Scientist: The target is a thioesterase family protein from Spongiibacteraceae.

Target sequence: MARVSIDLPENFDFVSETPLLVSHINAGNHLGNDSVITLLNEARARFLVSRQVSESVPAPGLTIVNADLAVNYLSEAFYGESIGMEVSATSFHRCGFDLVYRLSEVESGRVVAIAKTAHLVIDPLAKRAADMPEAVRVALQGA

Starting minibinder sequence: MVTVKGDNFDDYFKKIREYAKQGELVVVKIPKEFLSTEEGKKKFKELRKEARKLKILNIWFQAIYIPIN

Backbone model:
């Protein structure tokens, strides 16, 4: 049985915690698979804020778009638990980068999900990939 | 948003305790070299646990590169 391969760094660059809300819980009484994606979006937003990078306007005339998503669902999580959301930026290239994520229950350390998203710097008027400004790359790397 | 930087882990523990009563977002910036050892990684986990124990609602942690000169 094969799963999507997601390579995680030895150490993550960012972590924050959030309690699970009732809206995250599905009819099976646990964190829904769709709600995992909602948590990934929150984790990404927090990471970008912490690096002072705007996803919508990382630099004048540019935007960052999400190009893919891969998720491994590893265990269930339940209302009353809190999730640690770890994020790192990786795989930098001329026009983009990846984010890697690990979601874990904070008390037990149980890994709930791991994920990867690809991001591209876009010129929205030309509708094509653009070079990532050095200042954006440096900010994302934590320099 | 309040940015917290410390000289060592004891300093980080002292500083996050000062913010225990505040609701403002706290971003803790930890030099990557502090996290390069197993002892540093253990202290970082303890720091996050301390923040949870103190119920600091809006606290985020990030690793940063700081020139060592």
């Amino acid at each position: 049985m094969a799963r999507v391969s997601i390579d995680l760094p030895e150490n993550f660059d960012f972590v924050s915690e959030t309690p699970l809300l009732v809206s995250h819980i599905n009819a099976g009484n646990h964190l829904g698979n769709d709600s995992v994606i909602t948590l990934l979006n929150e984790a990404r937003a927090r990471f970008l804020v912490s690096r002072q990078v705007s996803e919508s306007v990382p630099a004048p005339g540019l935007t960052i778009v999400n190009a893919d998503l891969a998720v491994n669902y590893l265990s269930e999580a339940f209302y009353g638990e809190s999730i640690g959301m770890e994020v790192s930026a990786t795989s930098f290239h001329r026009c983009g980068f990846d984010l890697v994520y690990r979601l874990s229950e904070v008390e037990s350390g149980r890994v709930v999900a791991i994920a990867k998203t690809a991001h591209l710097v876009i010129d929205p008027l030309a509708k094509r990939a653009a070079d990532m400004p050095e200042a954006v790359r440096v900010a994302l790397q934590g320099a | 948003m309040v940015t917290v930087k410390g000289d060592n882990f004891d300093d980080y523990f002292k500083k996050i305790r000062e913010y225990a009563k505040q609701g403002e977002l706290v971003v803790v910036k930890i030099p990557k070299e502090f996290l390069s050892t197993e002892e540093g990684k253990k202290k970082f986990k303890e720091l996050r646990k301390e923040a949870r124990k103190l119920k600091i609602l809006n606290i985020w942690f990030q690793a940063i590169y700081i020139p060592i000169n």

Every structure and binding outcome here is a computed prediction, not a measurement.

In what direction, if any, would the binder substitution W60Q move binding?

Colleague: Sharply downward, by prediction. Trp60, on the binder's third strand, rests against target Phe14, Ser16, Arg46 and Val49. With glutamine, no reliable bound structure emerges. A smaller, polar side chain probably cannot cover this partly hydrophobic patch as a ring does. The starting design remains the reference, our best so far.

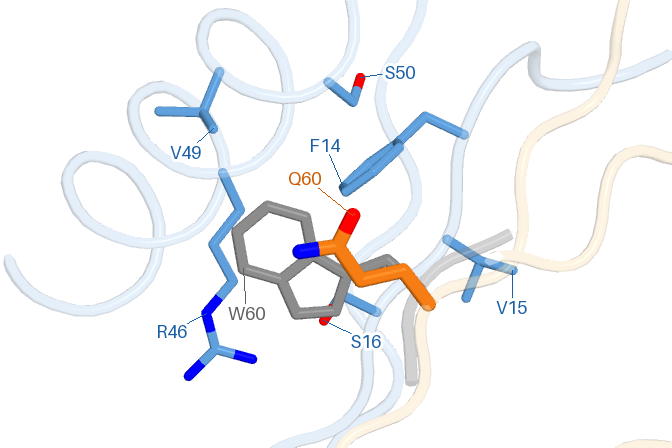
W60Q beside target Phe14, Ser16, Arg46 and Val49, with the old side chain gray, the new one orange and target residues blue. Dashes in these pictures mark polar contacts in a single prediction; some don't hold up in repeat predictions, and the text doesn't count them.

Scientist: True or false: compared with the reference, K41T+R48M+Q62G+Y65T changes binding very little.

Colleague: False; predicted binding deteriorates greatly. In the reference, binder Lys41 pairs with target Glu10, Arg48 leans on target Val15, Gln62 hydrogen-bonds to target Ser50 and Arg51, and Tyr65 makes a backbone bond to target Gly142. The variant cannot be placed with confidence. Losing a charge pair and putting flexible glycine in a strand could both hurt, but neither is isolated.

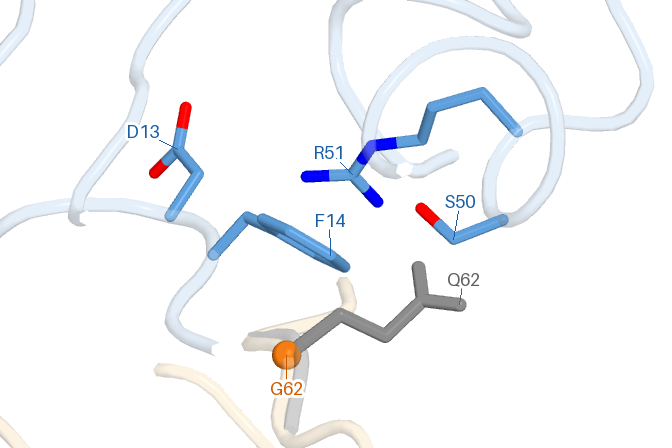
Q62G, overlaid on the reference pose, near target Asp13, Phe14, Ser50 and Arg51.

Scientist: Should L35K+K41L+R52P go into the affinity-maturation round?

Colleague: No; it is predicted to undermine binding badly, leaving no dependable complex. Binder Leu35 only grazes target Asn11, but Lys41 forms a salt bridge with target Glu10, and Arg52 bridges target Glu17 and Glu107 while touching Val106. Both positive charges disappear from the binder's third helix, which proline may also distort.

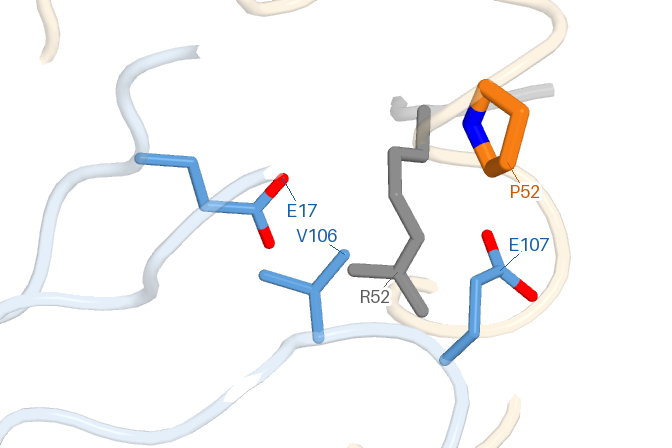
R52P, overlaid on the reference pose, near target Glu17, Val106 and Glu107.

Scientist: Which better describes W60Y+Y65N: a stronger binder than the reference, or a weaker one?

Colleague: A stronger one, as modelled, so it becomes the reference. Tyr60 touches the same four target residues as tryptophan, suggesting that one ring can cover the patch. Loop residue Asn65 only brushes target Gln141 and Gly142, losing the backbone bond. Elsewhere, binder Met1 reaches target Gln52 and Gln62 adds a hydrogen bond to target Ser50, while the Lys41 salt bridge and Ala63's bond to target Arg51 go. Neither substitution can take sole credit.

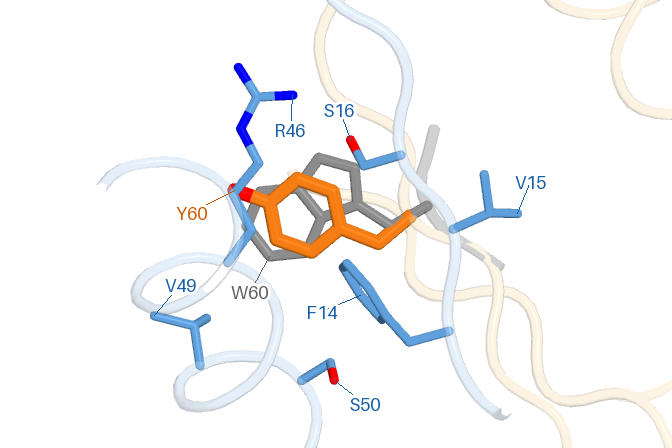
W60Y beside target Phe14, Ser16, Arg46 and Val49.

Scientist: Does R48W+Y60M reduce the binder's affinity?

Colleague: Yes, predicted affinity falls steeply, and the docking becomes uncertain. Binder Arg48 pairs with target Glu17 in this reference, which uncharged tryptophan cannot do. Methionine is hydrophobic but lacks Tyr60's flat ring. Either loss could be responsible.

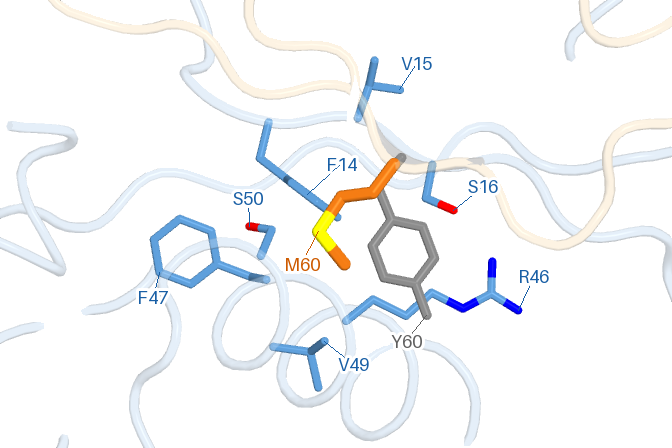
Y60M, overlaid on the reference pose, near target Phe14, Ser16, Arg46 and Val49.

Scientist: Which way, if any, would L25F+V28L+K45Q+Y60F move binding?

Colleague: Downward, in the prediction. Binder positions 28 and 45 have no lasting target contact before or after, and position 25 loses its faint touch on target Val49. Phe60 keeps target Phe14, Ser16 and Arg46 but loses Val49, which binder Met1 picks up. Binder Gln62 also loses both hydrogen bonds to target Ser50. Tyrosine's hydroxyl may matter, but three other substitutions cloud that inference.

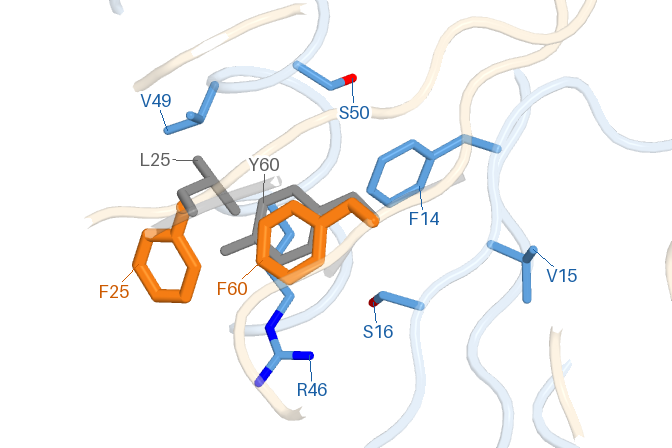
Y60F and L25F with target Phe14, Ser16, Arg46, Val49 and Ser50.

Scientist: True or false: F61W+A63R+N65D changes binding very little.

Colleague: True, as computed, so the reference stays. Binder positions 61 and 63 keep their backbone hydrogen bonds and packing with target Val15 and Asp13, respectively. Arg63 adds contact with target Asn11, while Asp65 makes no steady contact. Pairing through the backbone may explain why this strand accepts the larger side chains.

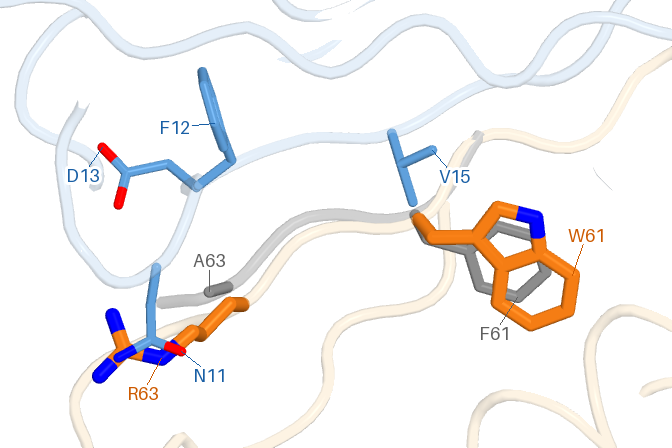
A63R and F61W alongside target Asn11, Phe12, Asp13 and Val15.

Scientist: Should K32G+L35I+R48Q+I59L go forward?

Colleague: No; modelled binding suffers severely, with no convincing bound arrangement. Binder Leu35 and Ile59 have little or no target contact in the reference, whereas Lys32 and Arg48 form salt bridges with target Asp13 and Glu17. Removing two positive charges opposite acidic residues is a plausible cause, and glycine may loosen the binder's second helix.

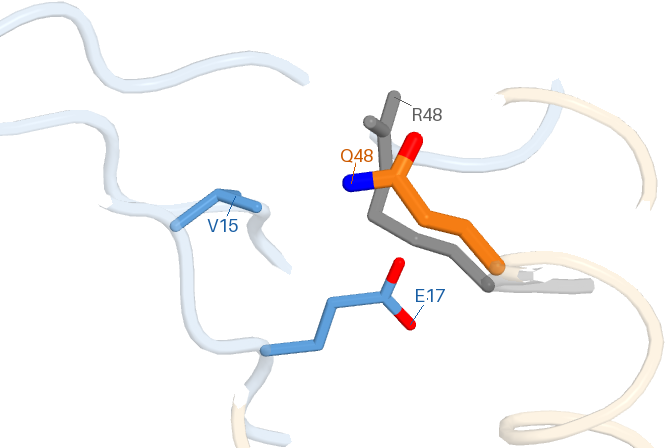
R48Q, overlaid on the reference pose, near target Val15 and Glu17.

Scientist: Is R52Y+Q62H+N65S a stronger binder than the reference, or a weaker one?

Colleague: A much weaker one, by prediction, and its placement is unreliable. Tyrosine cannot replace binder Arg52's salt bridges to target Glu17 and Glu107. Histidine's ring may also fit poorly where binder Gln62 meets target Ser50. Asn65 has little contact to lose, though the three effects cannot be separated.

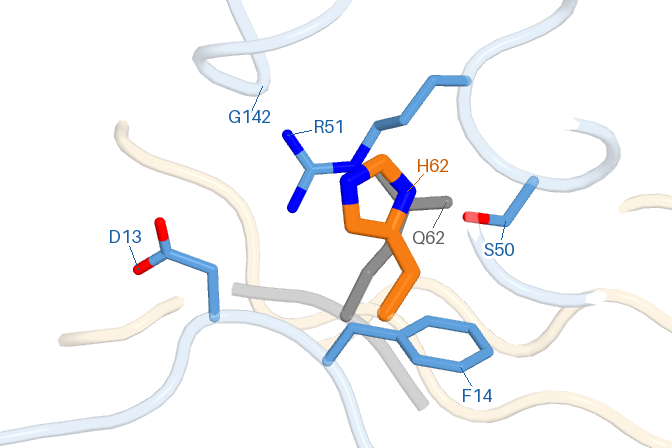
Q62H among target Asp13, Phe14, Ser50, Arg51 and Gly142.

Scientist: Does L25F alone reduce affinity?

Colleague: Yes, computed affinity drops greatly, and no trustworthy complex forms. Leu25 sits in a binder loop and only skims target Val49, so the contacts do not explain the size of the loss. This substitution also accompanied Y60F earlier, another reason not to blame that decline on the missing hydroxyl.

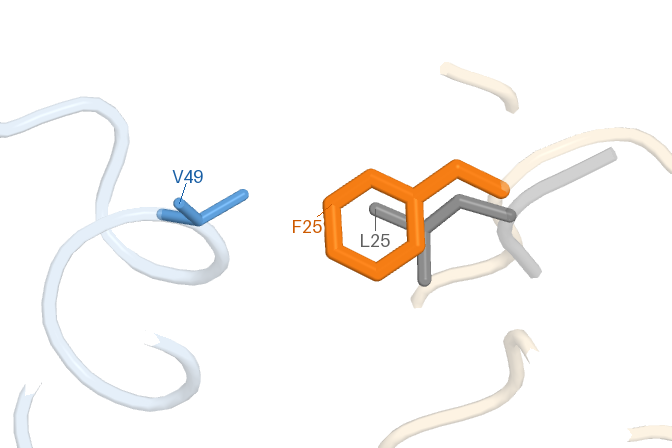
L25F near target Val49.

Scientist: In what direction would Y60K move binding?

Colleague: Far downward, by prediction, with no settled binding position. Binder Tyr60's ring gives way to a flexible, positive side chain. That probably suits neither the hydrophobic target residues Phe14 and Val49 nor the positive target Arg46.

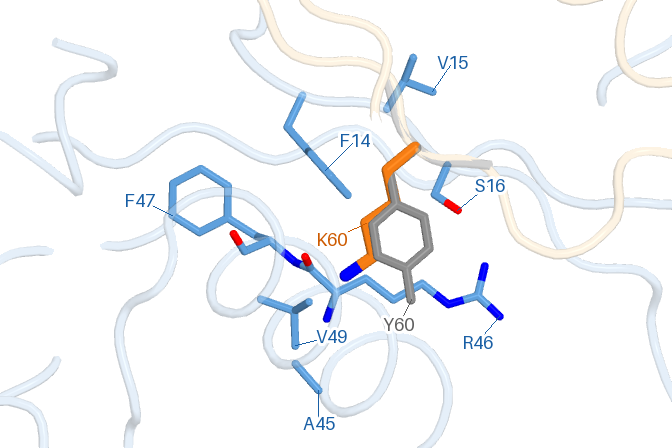
Y60K, overlaid on the reference pose, near target Phe14, Ser16, Arg46 and Val49.

Scientist: True or false: M1R+G23D+K32R changes binding very little.

Colleague: False; predicted binding improves, and this becomes the reference. Binder Arg1 keeps contact with target Gln52 and adds hydrogen bonds to the backbones of target Val49 and Ser50. Arg32 retains the salt bridge to target Asp13 and reaches the backbone of target Gln141, despite lying near the like-charged target Arg51. Position 23 stays clear of the target.

Binder Ile59, Ala63 and Asn65 gain backbone bonds to target Ser16, Arg51 and Gly142, respectively, while Gln62 loses one bond to target Ser50. Arginine's reach and multiple hydrogen-bond donors may help, but the gain belongs to the set.

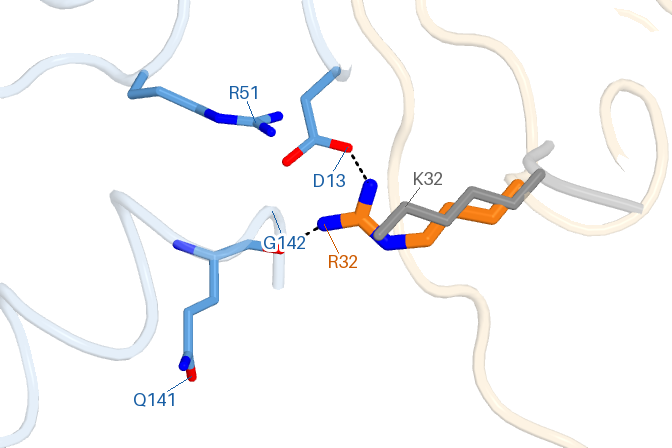
K32R with target Asp13, Arg51, Gln141 and Gly142.

Scientist: Should K41H+Y60Q go into affinity maturation?

Colleague: No; it is expected to weaken binding drastically, and no credible docking remains. Binder Lys41 had been pairing with target Glu10 and hydrogen-bonding to target Asn11, a poor job for shorter, mostly neutral histidine. Glutamine at binder position 60 was already damaging alone, so losing the ring is a likely contributor.

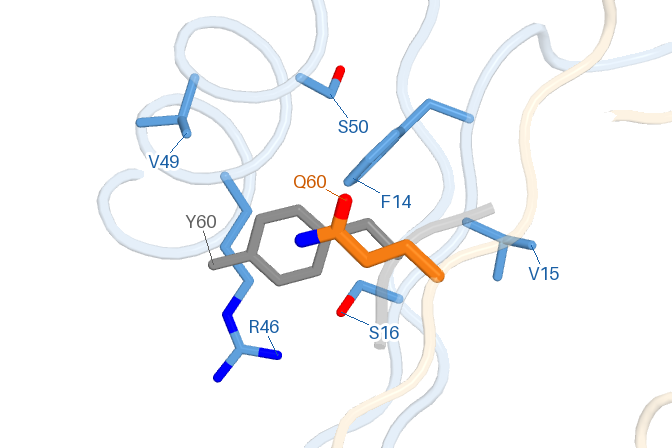
Y60Q beside target Phe14, Ser16, Arg46 and Val49.

Scientist: Which describes N8S+F61Y: stronger than the reference, or weaker?

Colleague: Neither; it is predicted to bind about equally and is not kept. Binder loop position 8 stays off the target. Tyr61 preserves phenylalanine's packing and backbone bond with target Val15, as their shared ring would suggest. Binder Arg48, Ile59 and Gln62 each lose a contact, with little apparent net cost.

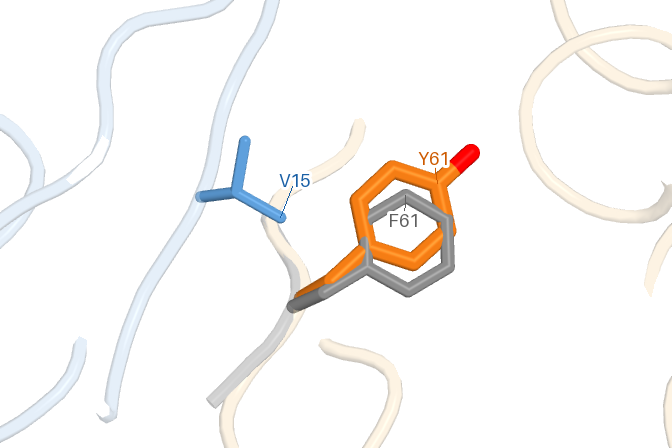
F61Y next to target Val15.

Scientist: Does R32Q+R52V+A63G reduce affinity?

Colleague: Yes, heavily in the model, which cannot place the binder securely. The two binder arginines supplied salt bridges to target Asp13, Glu17 and Glu107, and neither replacement is charged. Glycine could still make Ala63's backbone bonds to target Asp13 and Arg51, but might loosen the strand.

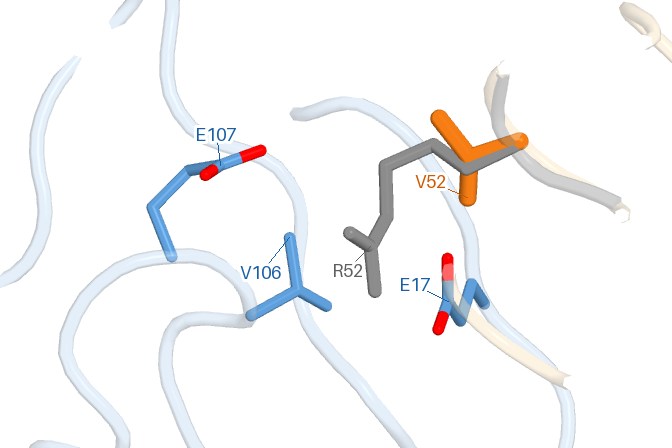
R52V, overlaid on the reference pose, near target Glu17, Val106 and Glu107.

Scientist: Which way would F44L+Y60W+F61G move binding?

Colleague: Steeply downward, as computed, with no well-defined complex. Binder Phe44, on the third helix, and Phe61, on the third strand, both press against target Val15, and both rings are removed. Tryptophan at 60 was workable in the starting design, so I suspect the lost packing and a more flexible strand.

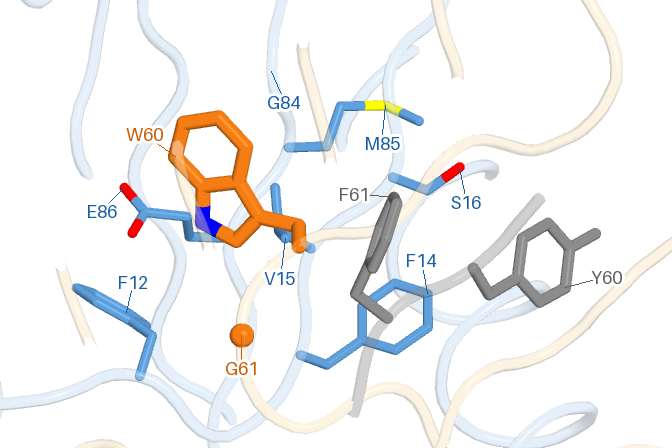
Y60W and F61G, overlaid on the reference pose, near target Phe12, Phe14, Val15 and Ser16.

Scientist: True or false: L35V+Y60R changes binding very little.

Colleague: False; predicted binding deteriorates greatly. Binder position 35 still just grazes target Asn11. Arg60 touches target Phe14 and Arg46 and bonds to the latter's backbone, but loses target Ser16 and Val49 and brings two positive charges together. Binder Ile59 loses its bond to target Ser16, although Arg52 and Ile64 gain packing. Repulsion and poorer coverage probably outweigh the additions.

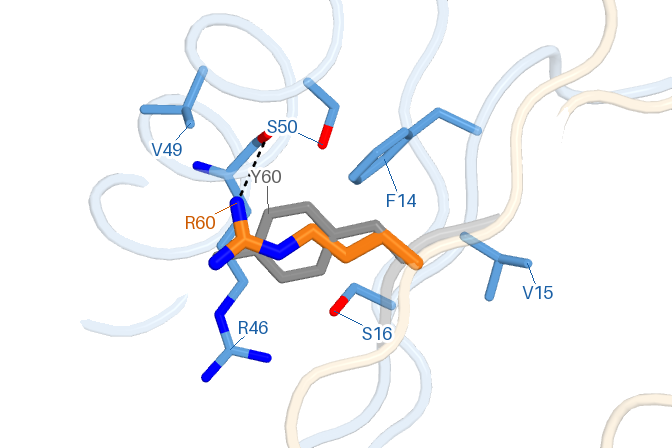
Y60R beside target Phe14, Ser16, Arg46 and Val49.

Scientist: Should V27I+F34L+F61Y+I64V go forward?

Colleague: Yes; it boosts predicted binding and becomes the reference. On the binder's second strand, Ile27's extra carbon turns a glancing touch on target Ser50 into packing. Position 34 stays off the target, Tyr61 keeps its hold on target Val15, and Val64 only brushes target Arg51. Binder Gln62 and Ala63 lose contacts with that arginine, and Asn65 loses its bond to target Gly142. Since F61Y appeared in a neutral variant, Ile27 is an appealing explanation, but it is not isolated.

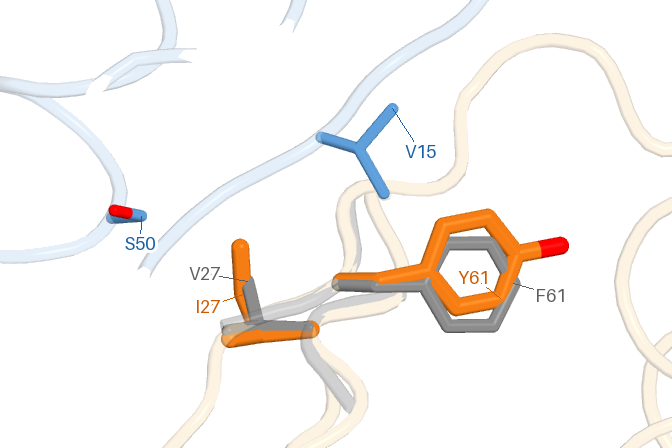
F61Y and V27I with target Val15 and Ser50.

Scientist: Is Q62A a stronger binder than the reference, or a weaker one?

Colleague: A stronger one, by prediction, and it is kept. Binder Gln62 hydrogen-bonds to target Arg51 and the backbone of Ser50, whereas alanine only lightly touches those residues and target Asp13 and Phe14. However, binder Ala63 regains its bond to target Arg51, and Asn65 bonds to and nestles against target Gly142. Binder Arg1 loses contacts with target Val49 and Gln52, as Tyr60 does with target Ser16. A small side chain may let this end of the strand settle better.

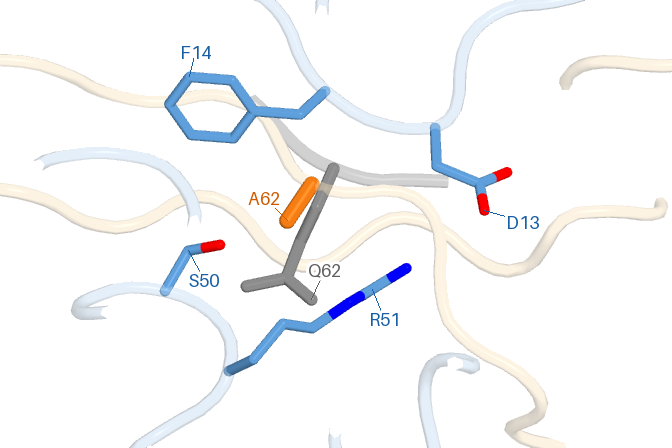
Q62A among target Asp13, Phe14, Ser50 and Arg51.

Scientist: Which design is best overall?

Colleague: That one, carrying M1R+G23D+V27I+K32R+F34L+W60Y+F61Y+Q62A+I64V+Y65N. It is predicted to bind far better than the start, with a confidently modelled interface.

Final sequence: RVTVKGDNFDDYFKKIREYAKQDELVIVKIPRELLSTEEGKKKFKELRKEARKLKILNIYYAAVNIPIN

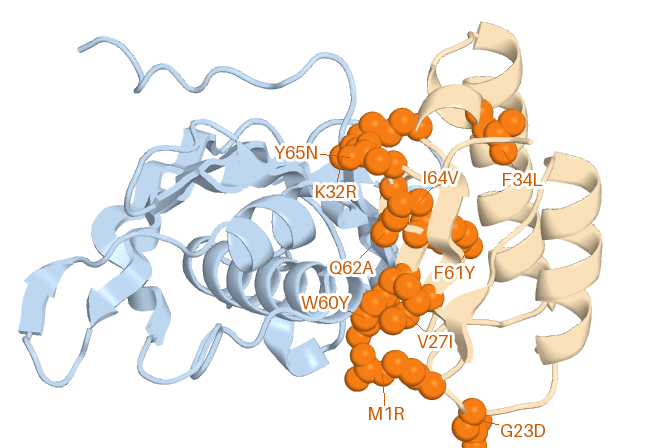
The final complex, with the target pale blue, the binder pale orange and side chains that differ from the start as orange spheres.

Scientist: What does this target want from a binder?

Colleague: The predictions favor a binder strand that pairs its backbone with target Val15 and Asp13 through positions 61 and 63. Position 60 favors an aromatic ring against target Phe14, Arg46 and Val49, with tyrosine in the best design. Position 61 accepts phenylalanine, tyrosine or tryptophan, covering target Val15 alongside binder Phe44. Alanine is preferred to glutamine at 62, and Ile27 may help by packing against target Ser50.

They also favor positive side chains on the binder's helices: Arg32 facing target Asp13, Arg48 and Arg52 facing target Glu17, with Arg52 also reaching Glu107, and Lys41 near target Glu10 and Asn11. That evidence comes from combined substitutions, as does the warning against glycine in the pairing strand and proline in the third helix. The clearest things to avoid, each predicted to be very costly alone, are glutamine or lysine at binder position 60 and phenylalanine at 25.